Mutations in a minibinder against an acyl-CoA thioesterase-like HotDog domain protein

The target was an acyl-CoA thioesterase-like N-terminal HotDog domain-containing protein from Alphaproteobacteria.

Target sequence: MSDDLLPTRGEQVQAFLGRTPFAQEIGMRCEVMGDEMTAIMPFQQKLIGNFTIQALHGGAIAAFLELTAMAQVYLVTEHLERPPRPINITIDYLRQGHAKDTFARATITKMGRRMCSVRAEAWQDERSKPVTSLLAHFKVSGD

Starting binder sequence: MYRLVDITVNYEGDTYEFVIEAEKDDDGTKSYSLRLVKSTSDDNEEVIEAFKFLFKHLKEILLQ

In silico complex, binder last:
Amino acid sequence: MSDDLLPTRGEQVQAFLGRTPFAQEIGMRCEVMGDEMTAIMPFQQKLIGNFTIQALHGGAIAAFLELTAMAQVYLVTEHLERPPRPINITIDYLRQGHAKDTFARATITKMGRRMCSVRAEAWQDERSKPVTSLLAHFKVSGD
Amino acid sequence: MYRLVDITVNYEGDTYEFVIEAEKDDDGTKSYSLRLVKSTSDDNEEVIEAFKFLFKHLKEILLQ
Repeated sequence: MSDDLLPTRGEQVQAFLGRTPFAQEIGMRCEVMGDEMTAIMPFQQKLIGNFTIQALHGGAIAAFLELTAMAQVYLVTEHLERPPRPINITIDYLRQGHAKDTFARATITKMGRRMCSVRAEAWQDERSKPVTSLLAHFKVSGD
Repeated sequence: MYRLVDITVNYEGDTYEFVIEAEKDDDGTKSYSLRLVKSTSDDNEEVIEAFKFLFKHLKEILLQ
């Protein structure tokens, strides 16, 4: 019997982001559709890291991507009570981020019993031309 | 002191390797630090400063 008082996993992901101070600081939002999600970091002037060229703060984009990857893993690992812990992260800066909204999606490339591999990309104009990419591995122990 | 998260950054042809480490003091207090372990660049200050932003985020996650 379905318990209408219990949150769906998508609602649990939204609640996690809603109580994460850093997600609030960068204005992160996400749209969850089943086991997929699209994240957005709306532009804010405080996200500019290089004011001379109006470039987004590289650390903000990196954190946005890490949160996106973490949330994606959390979305599909219903046995976990908490979002998974990252083990390692590789970040590639591919193109300059401009003063505009940034979007991201993550893809699980391997789901193991103890570890999950995730690739995420952030883009502003065209999804085929990401500004930054991330590869991460998360501990997903506890099956 | 032990490593919790390894972070590799590739930016404009250079590679920066950071770690987030944990240390437990004699009185049981835990502390976390971000450290640049290796870099192909001679000028690391800007990347280090940018990644303090990511460290702040991850530190909060690790404390939960």

All structures and binding effects described here were predicted by computation, and none was measured in an experiment.

The first variant changed binder histidine 57 to leucine, isoleucine 61 to glutamate and leucine 62 to valine, and ranked about level with the starting design, which remained the template. Leu57 stayed against target Phe22, Ala63 and Leu67 but lacked the histidine's hydrogen bond to target Glu66. Glu61 left target Met70 and hydrogen-bonded to the backbone of target Phe22, while Val62 exchanged target Arg85 for Met70 and Pro86. These gains and losses along the binder's helix may have cancelled.

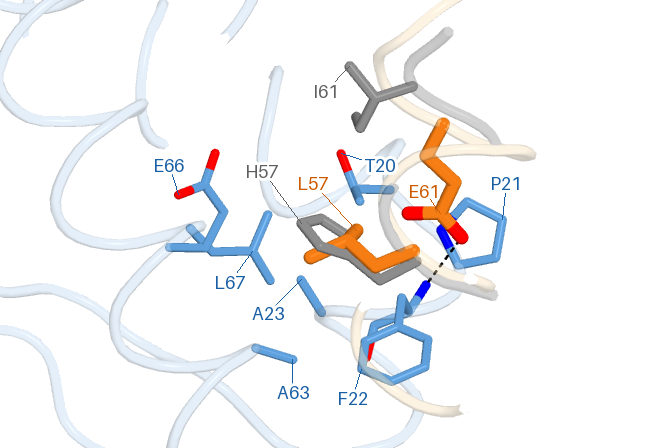
Histidine 57 to leucine and isoleucine 61 to glutamate, with old side chains gray, new ones orange and target residues, including Phe22, Glu66 and Leu67, blue. Here and below, any dashes link polar atoms that lie close in one sampled model; the text goes by what most predictions agree on, which may be fewer bonds.

Mutating leucine 54 to glutamate in the helix was predicted to impair binding. The leucine had rested against target Ala62 and Ala63, whereas the glutamate kept only Ala62 and lay close to target Glu66. Placing a carboxylate on a nonpolar patch beside another negative charge probably accounted for the loss.

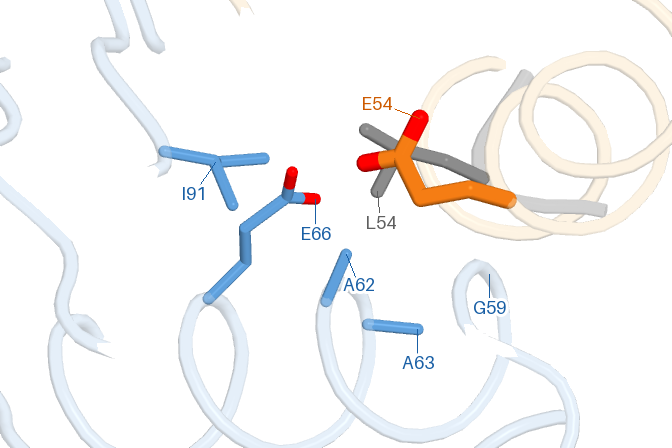
Leucine 54 to glutamate, with target Ala62, Ala63 and Glu66.

Aspartate 6 to asparagine, in the binder's first strand, left the ranking essentially unchanged. Both residues made backbone hydrogen bonds with target Ile87 and Ile89, a strand pairing that requires no particular side chain. The asparagine added a hydrogen bond to target Asn88 without evident benefit.

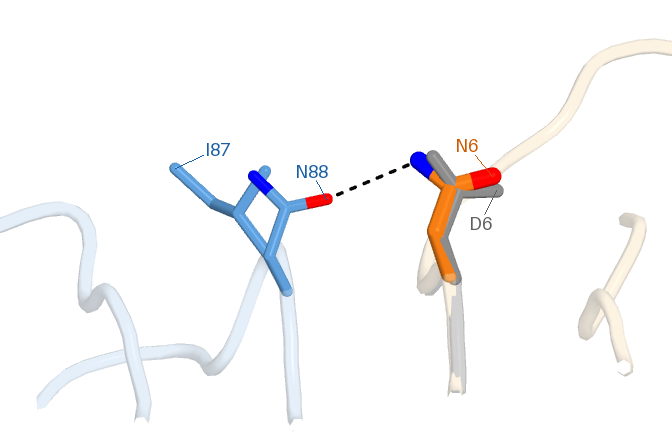
Aspartate 6 to asparagine, with target Ile87 and Asn88.

A variant carrying valine 5 to phenylalanine ranked worse than the template. The valine had touched target Ile89, and the ring extended along target Pro86 through Ile89. However, binder Asp6 lost its backbone bond to target Ile87, and binder Leu62 lost target Arg85, suggesting that the extra bulk disturbed the strand pairing in this template.

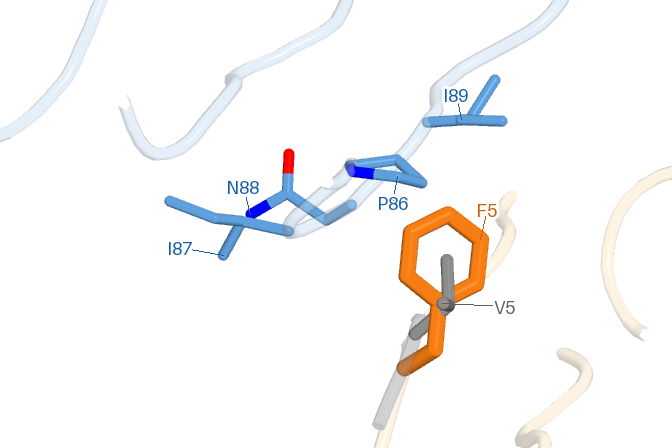
Valine 5 to phenylalanine, with target Pro86 through Ile89.

Changing alanine 50 to phenylalanine had little predicted effect. The alanine had only grazed target His57 and Gly59 from the helix, while the ring reached target Gly58, Gly59 and Tyr93. Binder Phe51 and Phe53 lost target Ala62 and Ile26, respectively, which may have offset the gain.

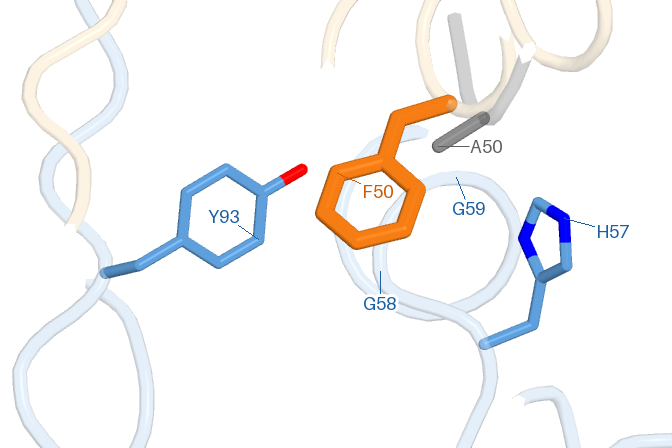
Alanine 50 to phenylalanine, with target His57, Gly58, Gly59 and Tyr93.

Phenylalanine 53 to tyrosine ranked on a par with the template. This helix position retained target Phe22, His57, Gly59 and Ala60 and gave up Ile26, so the added hydroxyl appeared to be tolerated.

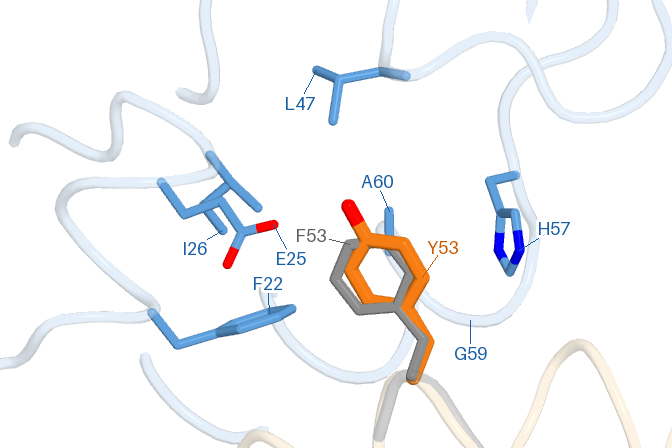
Phenylalanine 53 to tyrosine, with target Phe22, Ile26, His57 and Ala60.

At the same position, phenylalanine 53 to leucine was predicted to improve binding, and this variant became the template. The leucine kept target Phe22 and His57 while losing Ile26, Gly59 and Ala60, so the contacts alone did not explain the gain. A smaller aliphatic side chain may have let the helix settle more comfortably.

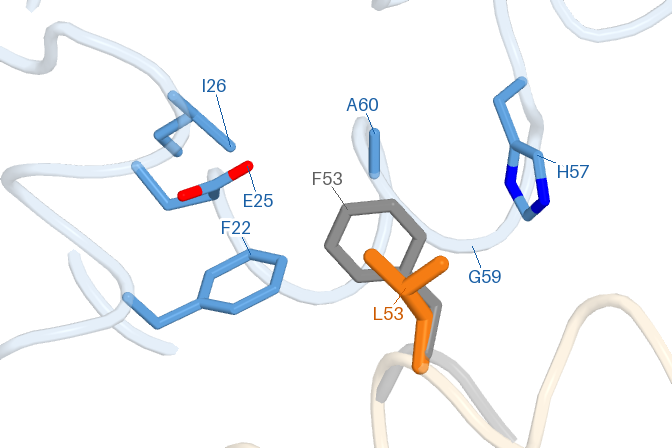
Phenylalanine 53 to leucine, with target Phe22, Ile26, His57 and Gly59.

The combination of leucine 4 to alanine, valine 5 to phenylalanine and leucine 58 to isoleucine ranked about the same and was not retained. Position 4 lost a backbone hydrogen bond to target Arg85, and position 58 stayed against target Glu66. Phe5 again spanned target Pro86 through Ile89, this time with the strand pairing intact, so its earlier cost may have depended on its neighbours.

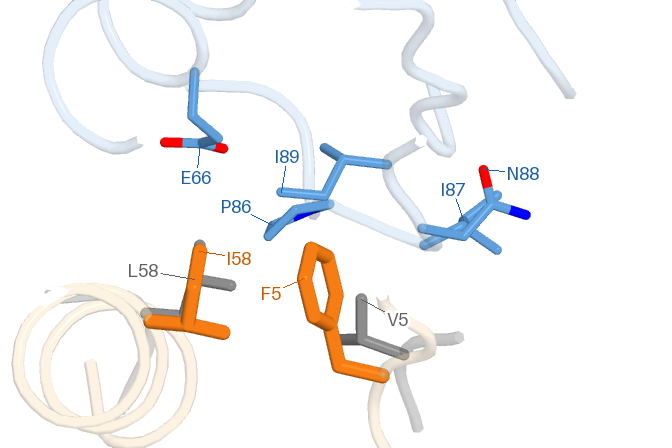
Valine 5 to phenylalanine and leucine 58 to isoleucine, with target Glu66 and Pro86 through Ile89.

Together, alanine 50 to arginine, leucine 53 to isoleucine and glutamate 60 to phenylalanine were expected to hurt binding. Arg50 met target His57, Ile53 added target Gly59, and Phe60 lay against target Thr20 and Pro21. Meanwhile, binder Leu4 lost its backbone bond to target Arg85, and binder Phe51 lost target Ala62. The decline could not be assigned to any one mutation.

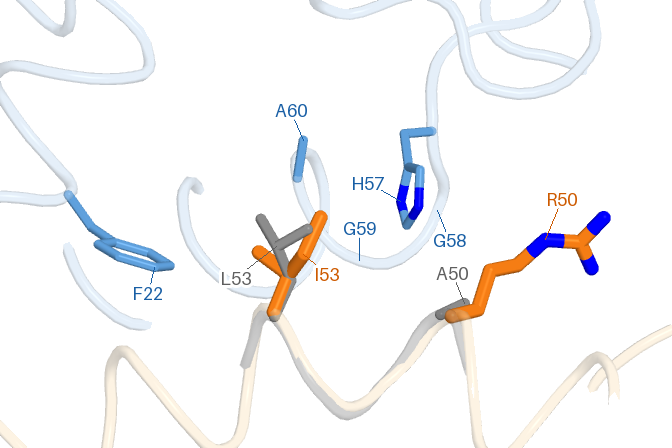
Leucine 53 to isoleucine and alanine 50 to arginine, with target Phe22, His57 and Gly59.

A variant combining leucine 54 to phenylalanine, histidine 57 to serine and isoleucine 61 to valine ranked better and became the template. Phe54 kept target Ala62 and Ala63 and also reached Glu66, Ile89 and Ile91, bridging the target's helix and strand. Ser57 retained only target Phe22, while Val61 touched target Phe16 and Pro83 as well as Met70. A larger residue at 54 with smaller ones nearby may have fitted this mostly nonpolar surface better, although no mutation was tested alone.

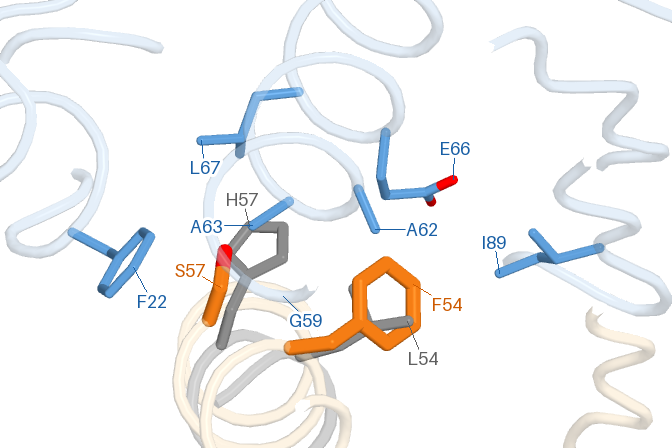
Leucine 54 to phenylalanine and histidine 57 to serine, with target Phe22, Ala62, Ala63, Glu66 and Ile89.

Leucine 4 to isoleucine, phenylalanine 18 to tyrosine and glutamate 49 to serine were jointly predicted to impair binding. Position 4 remained marginal to the interface, position 18 in the second strand had no stable target contact, and Ser49 gained a hydrogen bond to target His57. Binder Phe51 lost target Ala62 and Tyr93, a loss of hydrophobic packing that may have outweighed the gains.

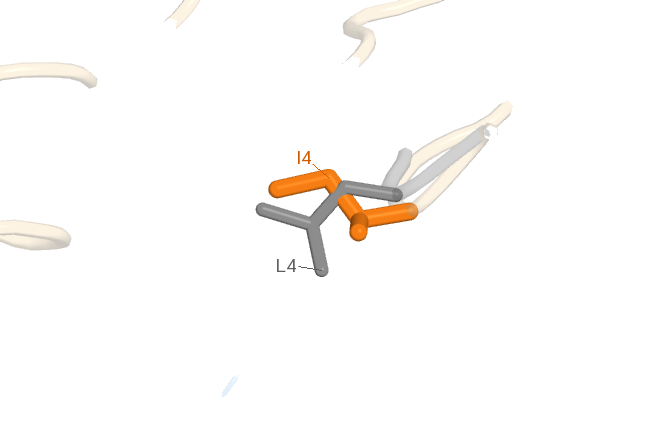
Leucine 4 to isoleucine, with no target residue near enough to be drawn.

On the current template, aspartate 6 to asparagine made no appreciable difference to the ranking. As before, it preserved the backbone bonds to target Ile87 and Ile89 and added a hydrogen bond to target Asn88. The aspartate was kept.

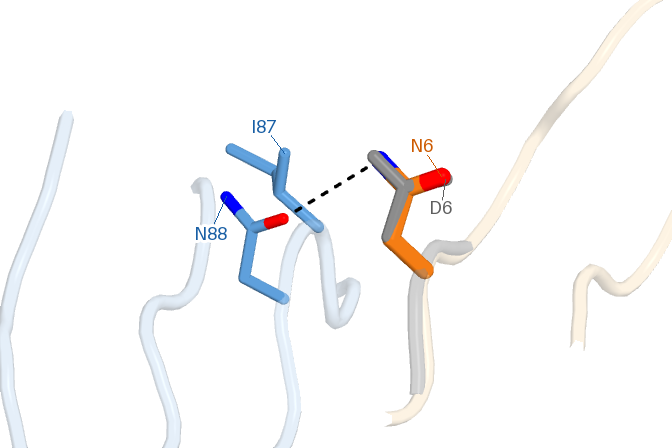
Aspartate 6 to asparagine, beside target Ile87 and Asn88.

With threonine 8 to tyrosine, alanine 50 to histidine and glutamate 60 to serine, the binder ranked far worse. Tyr8 preserved the strand pairing and the contact with target Thr90, and His50 met target His57 and Gly58. In this template Glu60 had lain against target Pro21 and Phe22 and bonded to the latter's backbone, whereas Ser60 scarcely reached Phe22. Binder Phe54 also lost target Ile89, and binder Val61 lost target Pro83, suggesting a broadly disturbed fit.

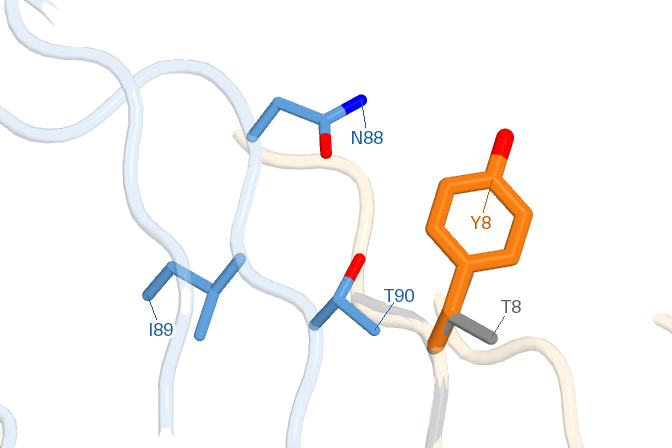
Threonine 8 to tyrosine, with target Asn88, Ile89 and Thr90.

Tyrosine 11 to phenylalanine was expected neither to help nor to hurt. Either ring at this first-strand position lay against target Tyr93, so the hydroxyl appeared dispensable.

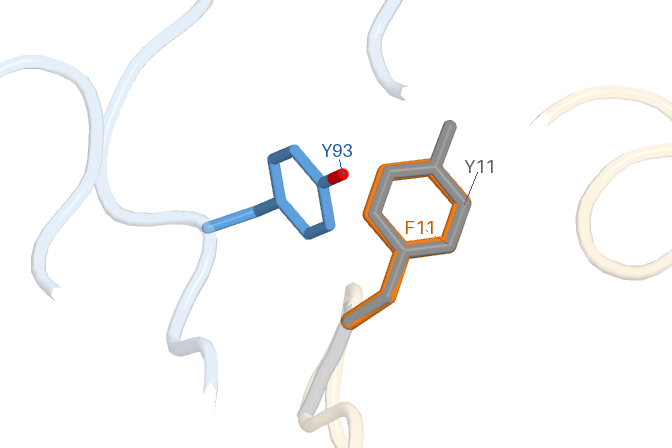
Tyrosine 11 to phenylalanine, with target Tyr93.

The helix mutation lysine 56 to glutamine ranked alongside the template, which stayed in place. The glutamine maintained contact with target Phe22 but gave up the salt bridge to target Glu25, implying that this charge pair contributed little.

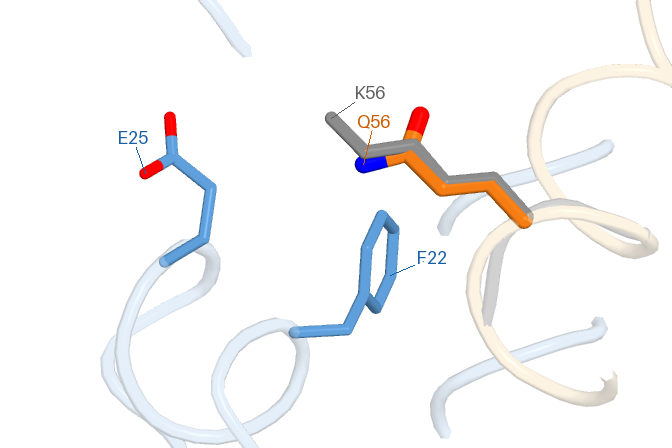
Lysine 56 to glutamine, with target Phe22 and Glu25.

Combining leucine 4 to tyrosine, valine 5 to glutamate and phenylalanine 54 to tyrosine was predicted to impair binding severely. Tyr4 gained contact with target Arg85, but Glu5 lost target Ile89 and approached the like charge of target Glu66. Tyr54 hydrogen-bonded to that same glutamate and lost target Ile91. Charge repulsion and added polarity in a nonpolar region were plausible causes that this variant could not separate.

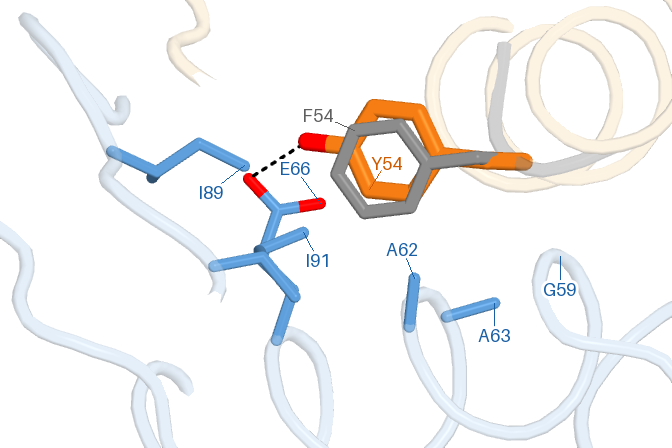
Phenylalanine 54 to tyrosine, with target Ala62, Glu66, Ile89 and Ile91.

A variant with tyrosine 11 to glutamate, alanine 50 to glycine and leucine 58 to isoleucine ranked worse. Glu11 still touched target Tyr93, and Gly50 remained peripheral. Ile58 kept target Glu66 but lost Pro86, and binder Val61, Leu62 and Gln64 lost interactions with target Pro83, Pro86 and Arg19, respectively. Glycine and isoleucine favor helices less than the residues they replaced, which may have contributed, as may the removal of the aromatic ring.

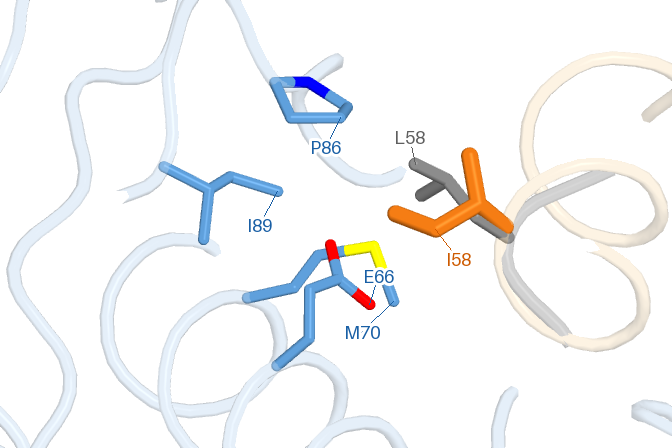
Leucine 58 to isoleucine, with target Glu66, Met70, Pro86 and Ile89.

The best design overall carried phenylalanine 53 to leucine, leucine 54 to phenylalanine, histidine 57 to serine and isoleucine 61 to valine. It ranked better than the starting binder, and its interface was predicted with confidence.

Final binder sequence: MYRLVDITVNYEGDTYEFVIEAEKDDDGTKSYSLRLVKSTSDDNEEVIEAFKLFFKSLKEVLLQ

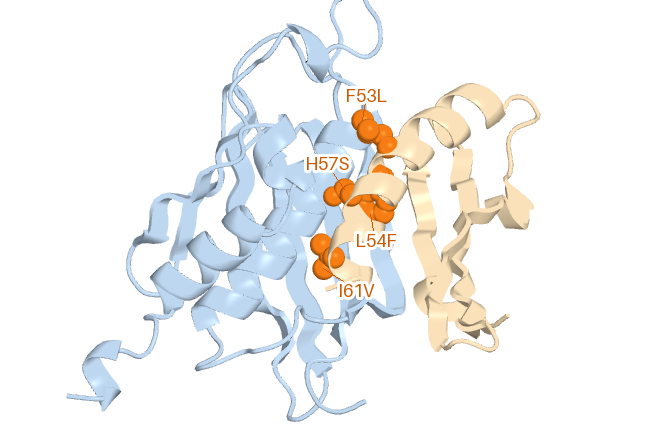
The final complex, with the target pale blue, the binder pale orange and side chains that differ from the start as orange spheres.

The predictions favored a binder that paired a strand with target Ile87 through Tyr93 and laid a helix across the neighbouring nonpolar surface. Binder positions 6, 8 and 10 supplied the backbone hydrogen bonds, with aspartate or asparagine serving equally at 6. Valine suited position 5, and either tyrosine or phenylalanine suited position 11, against target Tyr93.

In the binder's helix, the favored arrangement placed Phe51 and Phe54 against target Ala62 and Ile91, with leucine preferred to an aromatic ring at 53, beside target Phe22. Phe54 was supported only as a set with the smaller Ser57 and Val61. Binder Leu58 and Leu62 covered target Pro86, while binder Glu60 and Gln64 hydrogen-bonded to the backbone of target Phe22 and Arg19, respectively. A positive charge at 56 appeared optional.

The predictions disfavored acidic side chains near target Glu66, directly at binder position 54 and more tentatively at 5. They also argued against bulk that disrupted the strand pairing, and against combinations that pulled the end of the helix away from target Pro83 and Pro86. Added contacts or hydrogen bonds alone were not a reliable sign of better predicted binding.